# Fitting an antibody to the charged helices of an Hpt domain

How does an antibody grip a helical surface where acids and bases crowd together, with only scattered nonpolar side chains among them? A charge that suits one neighbor may repel the next, and every buried polar group gives up water. That was the problem posed by this Hpt domain-containing protein from Eggerthellaceae. The structures and outcomes here all came from calculation, with no affinity measured at the bench.

Target sequence: MDMQAFYQSVQADLNDVLALYKTPERVHKYVRSALHDKAFRLLDDAMARKDWVAGFKQAHTVKGMCQNLCLGIFTEKVIDLVECLRGGNPDEEEALRAYDRVRQEHLRLLDLEEALS

Starting antibody Fv: VH: EVQLQESGPSLVKPSQTLSLTCSVTGDLVSSDYWSWIRKFPGNKLEYMGYIYYNGITLYHPSLKSRISITRDTSKNQHYLQLSSVTTEDTATYYCANLRGVYWGEGTLVTVSA VL: DIVLTQSPATLSVTPGDSVSLSCRASQSVGQQLHWYQQKSHESPRLLIKYASLPLSGIPSRFSGSGSGTDFTLSINSVETEDFGMYFCQQNERTPWTFGGGTKLEIK

In silico complex, binder last:
Amino acid sequence: MDMQAFYQSVQADLNDVLALYKTPERVHKYVRSALHDKAFRLLDDAMARKDWVAGFKQAHTVKGMCQNLCLGIFTEKVIDLVECLRGGNPDEEEALRAYDRVRQEHLRLLDLEEALS
Amino acid sequence: EVQLQESGPSLVKPSQTLSLTCSVTGDLVSSDYWSWIRKFPGNKLEYMGYIYYNGITLYHPSLKSRISITRDTSKNQHYLQLSSVTTEDTATYYCANLRGVYWGEGTLVTVSA
Amino acid sequence: DIVLTQSPATLSVTPGDSVSLSCRASQSVGQQLHWYQQKSHESPRLLIKYASLPLSGIPSRFSGSGSGTDFTLSINSVETEDFGMYFCQQNERTPWTFGGGTKLEIK
């Protein structure tokens, strides 16, 4: 699998990020860094505590990274979680479902990134 | 080598609580996501629920009022409790990690008077 | 709930045949679709994750394809150890669900 296939798997175009980052190798480096950012652990911790305000802040950080890297459907799932947590008083079941969709897509991208040659 | 093993009673009476233990040994412990799956007579598989490494649980909506998945990270075990069982809960119960790479051998639980 | 419909229910083949197993989702699951094998008296074995990514150690004759609602598991040149049940499973939306299975049996 290469970076073009990686971007196709999130319904996005690698060329949109190449204008900024110049090479597929540089894009790969920044994607790997974003997928391993501490914001994901901090989000996990906030959700486990039901600290919706802290969760919103971390989901918003993840959203920014996803938008900068044009991560397509992953960005959309993160946006759904951000909007669910906005205001600090979400429906808990809805929040956990949105969080689950983000975490499952995150795990998929981690597995795909590990498989990149 | 990672190994998972289910343990608990093989026969449970209707209205009782089914309690199963999954014991994990090997290199993959406590930091993974853990699942319970059951297989009914007739080869139908049902994903009952799972627990994240951070303690968050997600359950099948039809089981939500009766199911509890918990863990003890110091014992390297996770647990299933299913309350108010009926004969429709007769199945082979499996524990697995969330990614489905490691599975226990399964344990048949029969619910019968 | 997302319903996964597998077809055919039973597929009878001779070793050496190439086959395709279908899994259709009632709504899009993106690439959150996985294939398991279960032989008699064994636990399920994960073959393919995310529609097309085989696990390490899975024979190269197994391959997966598809996205969204239509998925295929292909087995090129079936071997005698391949007979058994095959299930698809989705984790796009809770509750996570399995298909009804396809039984691959000797003709």

Numbering runs sequentially along each chain rather than by an antibody scheme. Binder residues are marked heavy or light, and the rest belong to the target. Each variant was compared with its parent, the best design up to that point.

## Light N91Q

Light N91Q, in CDR-L3, came out behind in the prediction. The asparagine had hydrogen-bonded to Q104, whereas the longer glutamine only grazed it. Heavy Y52 also lost its bond to Q104, and heavy Y50 its packing against D100. One extra methylene apparently unsettled a shared polar network, and asparagine stayed.

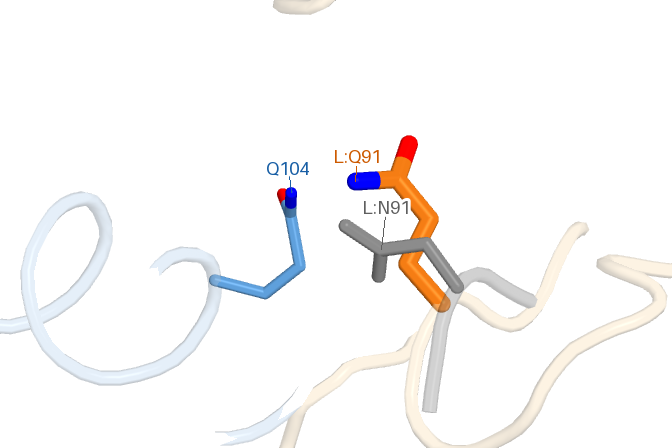
Light N91Q beside target Q104, with the old side chain gray, the new one orange and target residues blue. Here and below, any dashes link polar atoms that lie close in one sampled model; the text follows the consensus of the predictions, so the two can differ.

## Heavy L58F

The CDR-H2 swap heavy L58F was favored by the calculation. Leucine had rested against D100, and phenylalanine kept that contact while also reaching L96. The larger ring probably helped by covering some of the site's scarce nonpolar surface. This variant became the parent.

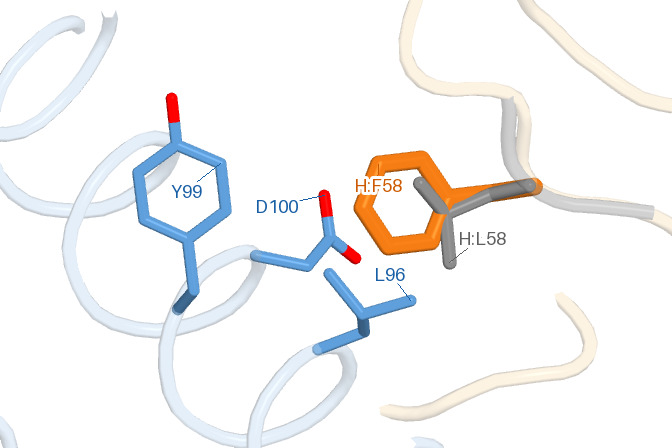
Heavy L58F with target L96, Y99 and D100.

## Heavy N54D

Heavy N54D, in the same loop, was expected to reduce affinity. Asparagine had hydrogen-bonded to Y99 and the backbone of D44. Aspartate still lay against A48 and gained a salt bridge to R103, but it lost both bonds and brought negative charge close to D44. Heavy Y53 also lost its packing on D44, and heavy I56 on L96. The bridge seemingly could not repay those costs, and the swap was dropped.

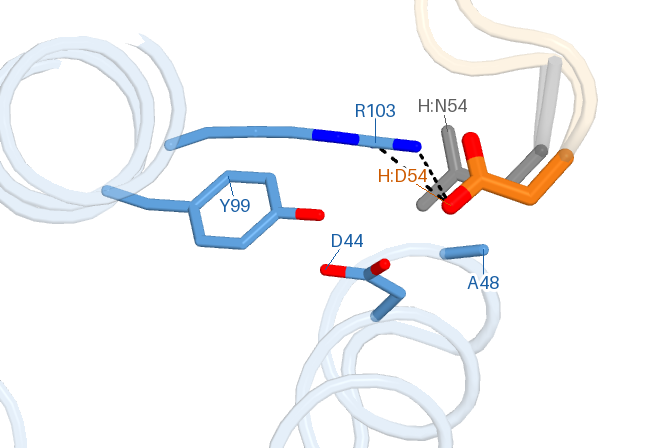
Heavy N54D among target D44, A48, Y99 and R103.

## Heavy Y52R

With heavy Y52R, also in CDR-H2, the design fell far behind in the prediction. Tyrosine had lain against Y99 and R103 while hydrogen-bonding to D100 and Q104. The variant could not be placed reliably on the target, so its contacts were unknown. Trading a flat ring for a flexible cation beside R103 was a plausible cause. Tyrosine remained.

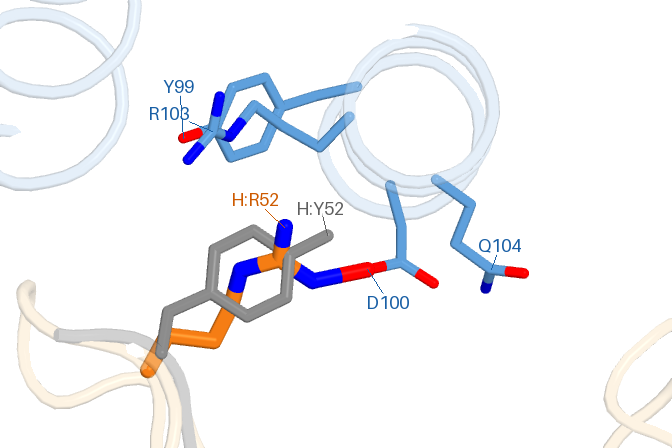
Heavy Y52R with target Y99, D100, R103 and Q104.

## Heavy Y33D

Heavy Y33D, in CDR-H1, was expected to enhance affinity. The tyrosine's hydrogen bond to R103 became a salt bridge, and heavy Y53 gained packing against the same arginine. Aspartate at heavy 54 had reached R103 too, but here no like charge appeared alongside, which may explain the difference. The new parent carried heavy Y33D/L58F.

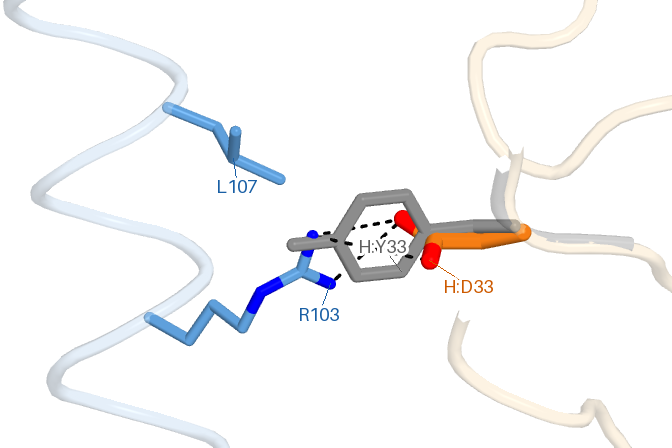
Heavy Y33D near target R103 and L107.

## Light R93Y

The calculation was essentially indifferent to light R93Y in CDR-L3. Arginine had sat close to the like charge of R101, and tyrosine packed against that residue instead. The contacts did not explain why this apparent relief brought no gain. The parent was retained.

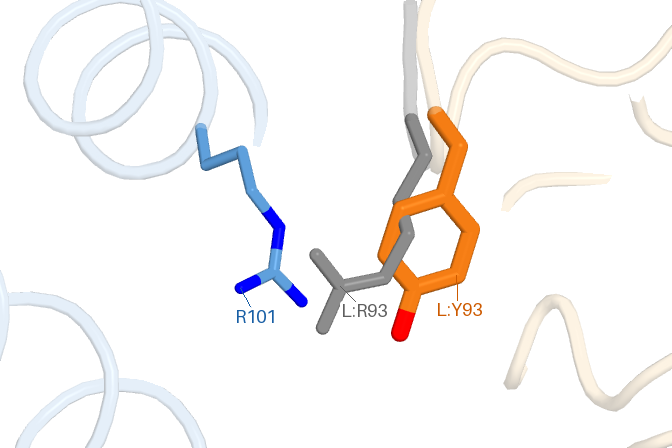
Light R93Y beside target R101.

## Heavy R99D

Heavy R99D, in CDR-H3, was strongly disfavored by the calculation. Arginine had formed a salt bridge with D111, and after the charge reversal no dependable binding arrangement emerged. Most likely, setting one carboxylate opposite another turned attraction into repulsion. The swap was discarded.

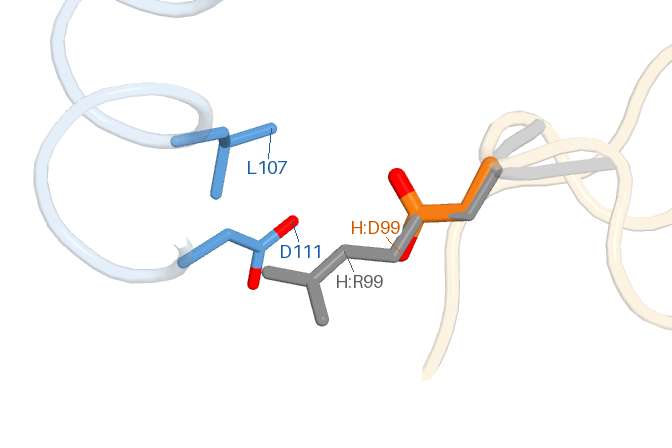
Heavy R99D laid onto the parent's pose, with target L107 and D111.

## Light Y50H

Light Y50H, in CDR-L2, came out about level in the prediction. Like tyrosine, histidine packed against R108 and D111 and hydrogen-bonded to D111. Light K49 and light L53 gained packing on D111, while light Q31 lost a hydrogen bond to R108. The smaller polar ring appeared to do much the same job, and the parent stood.

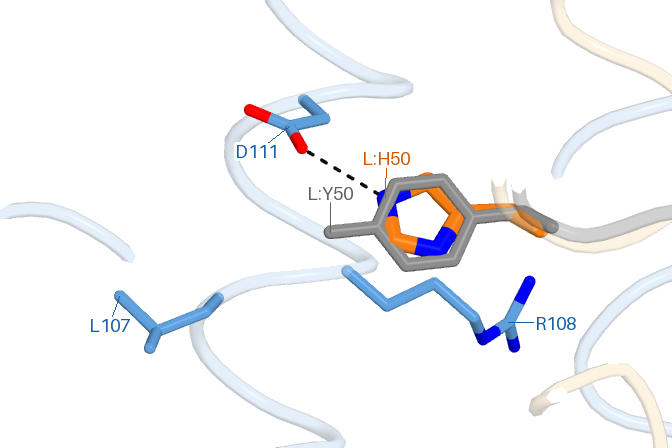
Light Y50H with target L107, R108 and D111.

## Heavy Y52F

Heavy Y52F left predicted affinity about where it was. Without the hydroxyl, the bonds to D100 and Q104 vanished, but the ring still lay against Y99 and R103. Taken with the arginine variant, this suggested that ring packing mattered more than those bonds, which may only have repaid the cost of shedding water. The parent kept its tyrosine.

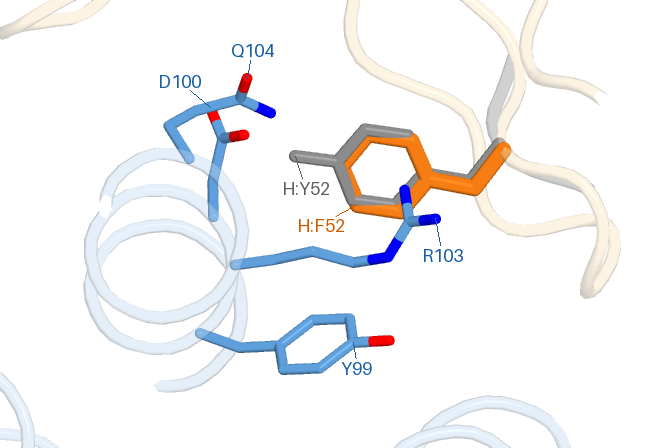
Heavy Y52F among target Y99, D100, R103 and Q104.

## Heavy R99K

For heavy R99K, the prediction was a near tie. Lysine preserved the salt bridge to D111. Since aspartate had fared so poorly here, the position seemed to need positive charge more than arginine's particular shape. Arginine was carried forward.

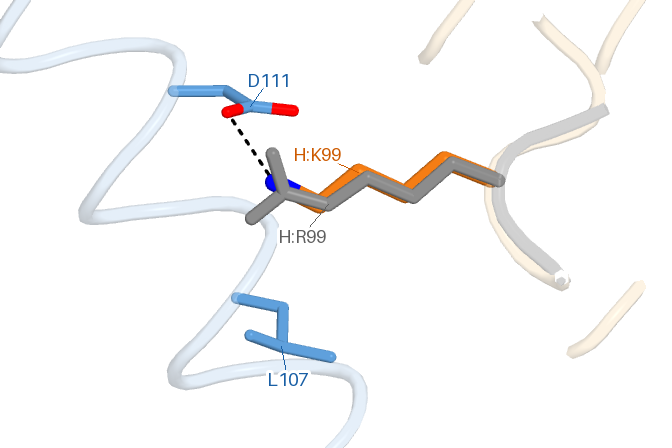
Heavy R99K near target L107 and D111.

## Light L53F

The CDR-L2 swap light L53F made no appreciable difference to the calculation. Leucine had only brushed D111, L112 and A115, whereas phenylalanine settled against M1, L112 and A115. These contacts involved the ends of the target chain, perhaps too peripheral to count for much. The swap was not adopted.

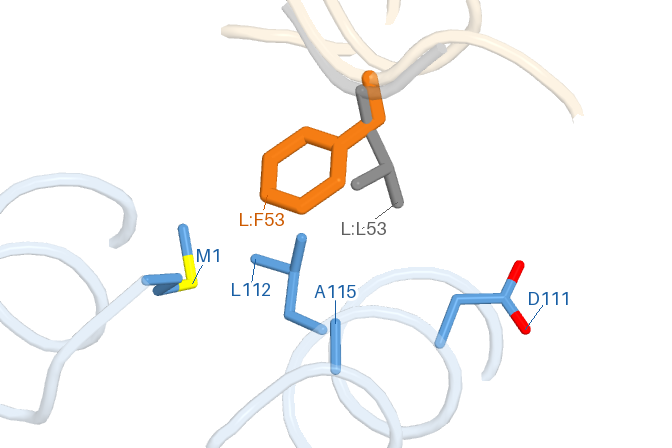
Light L53F with target M1, D111, L112 and A115.

## Light Y50N

Light Y50N was neither favored nor disfavored to any clear degree. Asparagine kept the packing against R108 but lost both the packing and the hydrogen bond to D111, while light K49 gained packing there. Evidently neither the ring nor that bond was essential, possibly because other residues still engaged D111. The parent was unchanged.

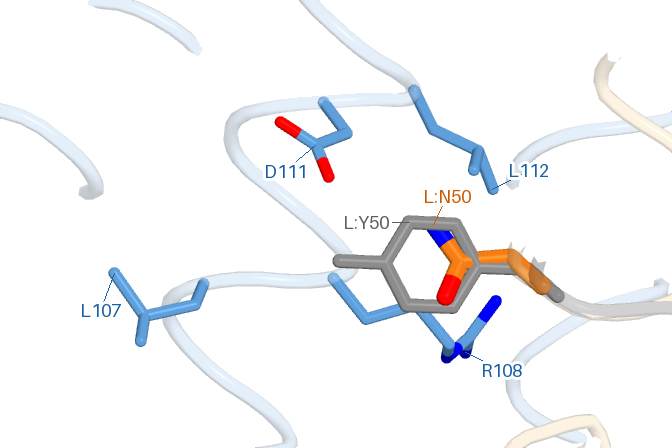
Light Y50N among target L107, R108, D111 and L112.

## Light K49H

Light K49H, a framework swap just before CDR-L2, ran even with the parent in the prediction. The lysine's salt bridge to D111 gave way to simple packing, and light L53 gained packing on A115. With heavy R99 still present, a second cation for D111 may have been dispensable. Lysine stayed in place.

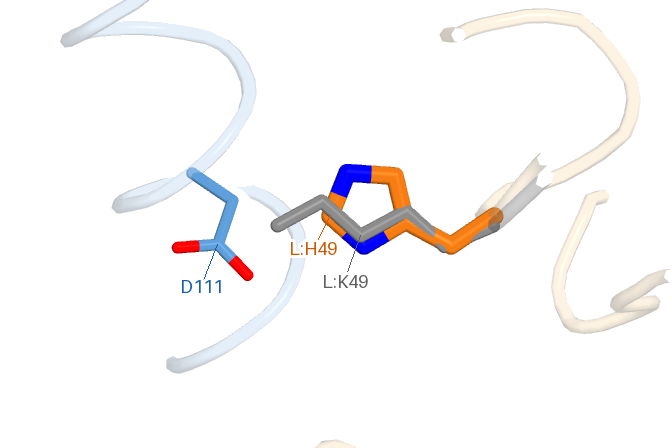
Light K49H beside target D111.

## Light L53N

Light L53N was expected to leave affinity roughly unchanged. Leucine's faint contacts shrank to a glancing one with L112, and hydrogen bonds were lost from light Q31 to R108 and from light Y50 to D111. With aliphatic, aromatic and polar residues all faring alike, the position appeared to contribute little. Leucine was kept.

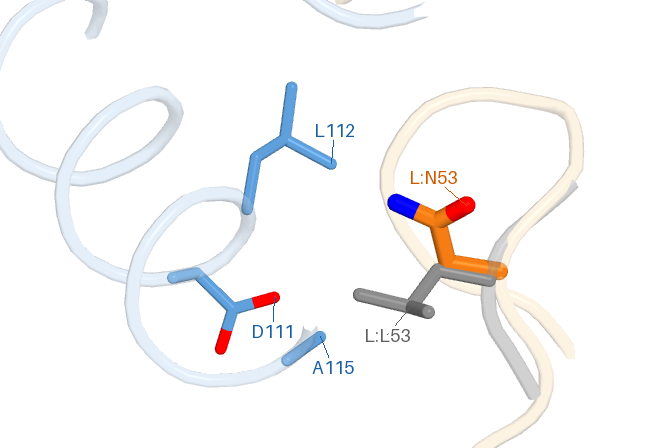
Light L53N with target D111, L112 and A115.

## Light W96H

In CDR-L3, light W96H came out neither ahead nor behind in the prediction. Tryptophan had packed against Q104, which the smaller histidine scarcely reached, and light L53 gained packing on A115. The large ring's contact was apparently not critical, but the swap offered no advantage and was set aside.

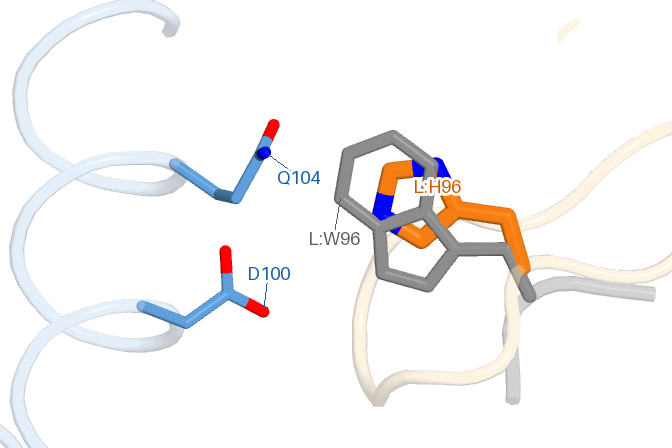
Light W96H near target D100 and Q104.

## Light Q32R

The calculation showed no real preference over light Q32R in CDR-L1. Glutamine had hydrogen-bonded to E105 and the Q104 backbone and packed against R108. Arginine bridged to E105 and packed against Q104 and R108, but came near the positive charges of K77 and R108.

Elsewhere, the bonds from light Y50 to D111 and light N91 to Q104 disappeared, as did the bridge from light E92 to K77. Heavy N54 gained packing on D44, and light L53 on A115. Gains and losses plausibly cancelled, and the parent remained.

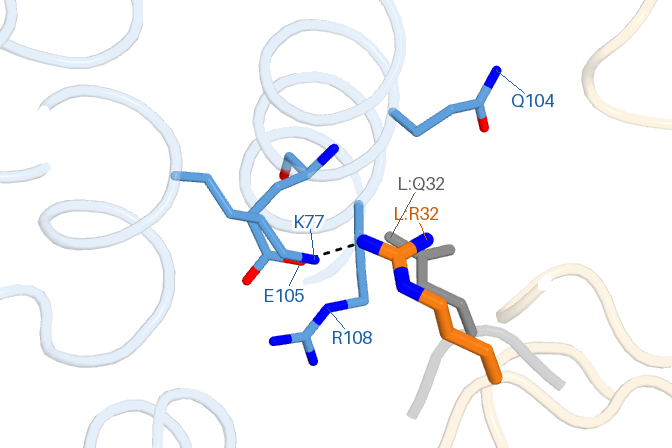
Light Q32R among target K77, Q104, E105 and R108.

## The resulting design

The best design carried heavy Y33D/L58F. It came out far ahead of the start in the prediction, with a confidently modelled interface.

Final sequence: VH: EVQLQESGPSLVKPSQTLSLTCSVTGDLVSSDDWSWIRKFPGNKLEYMGYIYYNGITFYHPSLKSRISITRDTSKNQHYLQLSSVTTEDTATYYCANLRGVYWGEGTLVTVSA VL: DIVLTQSPATLSVTPGDSVSLSCRASQSVGQQLHWYQQKSHESPRLLIKYASLPLSGIPSRFSGSGSGTDFTLSINSVETEDFGMYFCQQNERTPWTFGGGTKLEIK

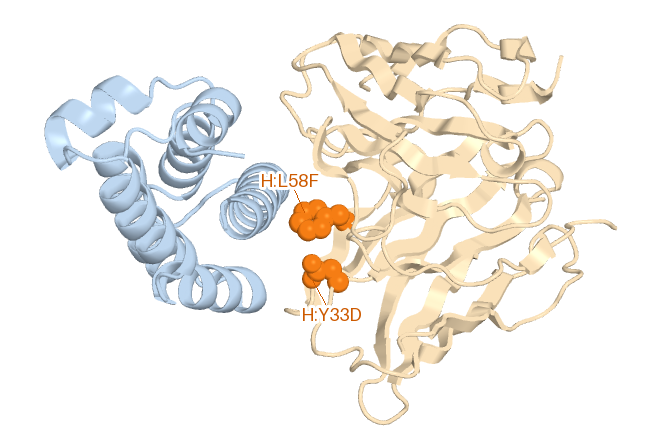
The whole final complex, with the target pale blue, the binder pale orange and side chains that differ from the start as orange spheres.

## What this target wanted from a binder

The predictions placed the most sensitive positions mainly on the heavy chain. They favored an acid at heavy 33 facing R103 and a cation, arginine or lysine, at heavy 99 facing D111. They also favored an aromatic ring at heavy 52 against Y99 and R103, and phenylalanine at heavy 58 reaching L96. Heavy I56 covered the neighboring nonpolar patch, though it was never varied. Short, neutral amides were preferred at heavy 54, by D44 and Y99, and at light 91, by Q104.

Light 32, 49, 50, 53, 93 and 96 tolerated the single swaps tried, without predicted gain. The changes to avoid were an acid at heavy 54 or 99, arginine at heavy 52 and a longer amide at light 91. On this crowded surface, the calculation favored a new salt bridge only where it came without a like-charged neighbor or the loss of surrounding contacts.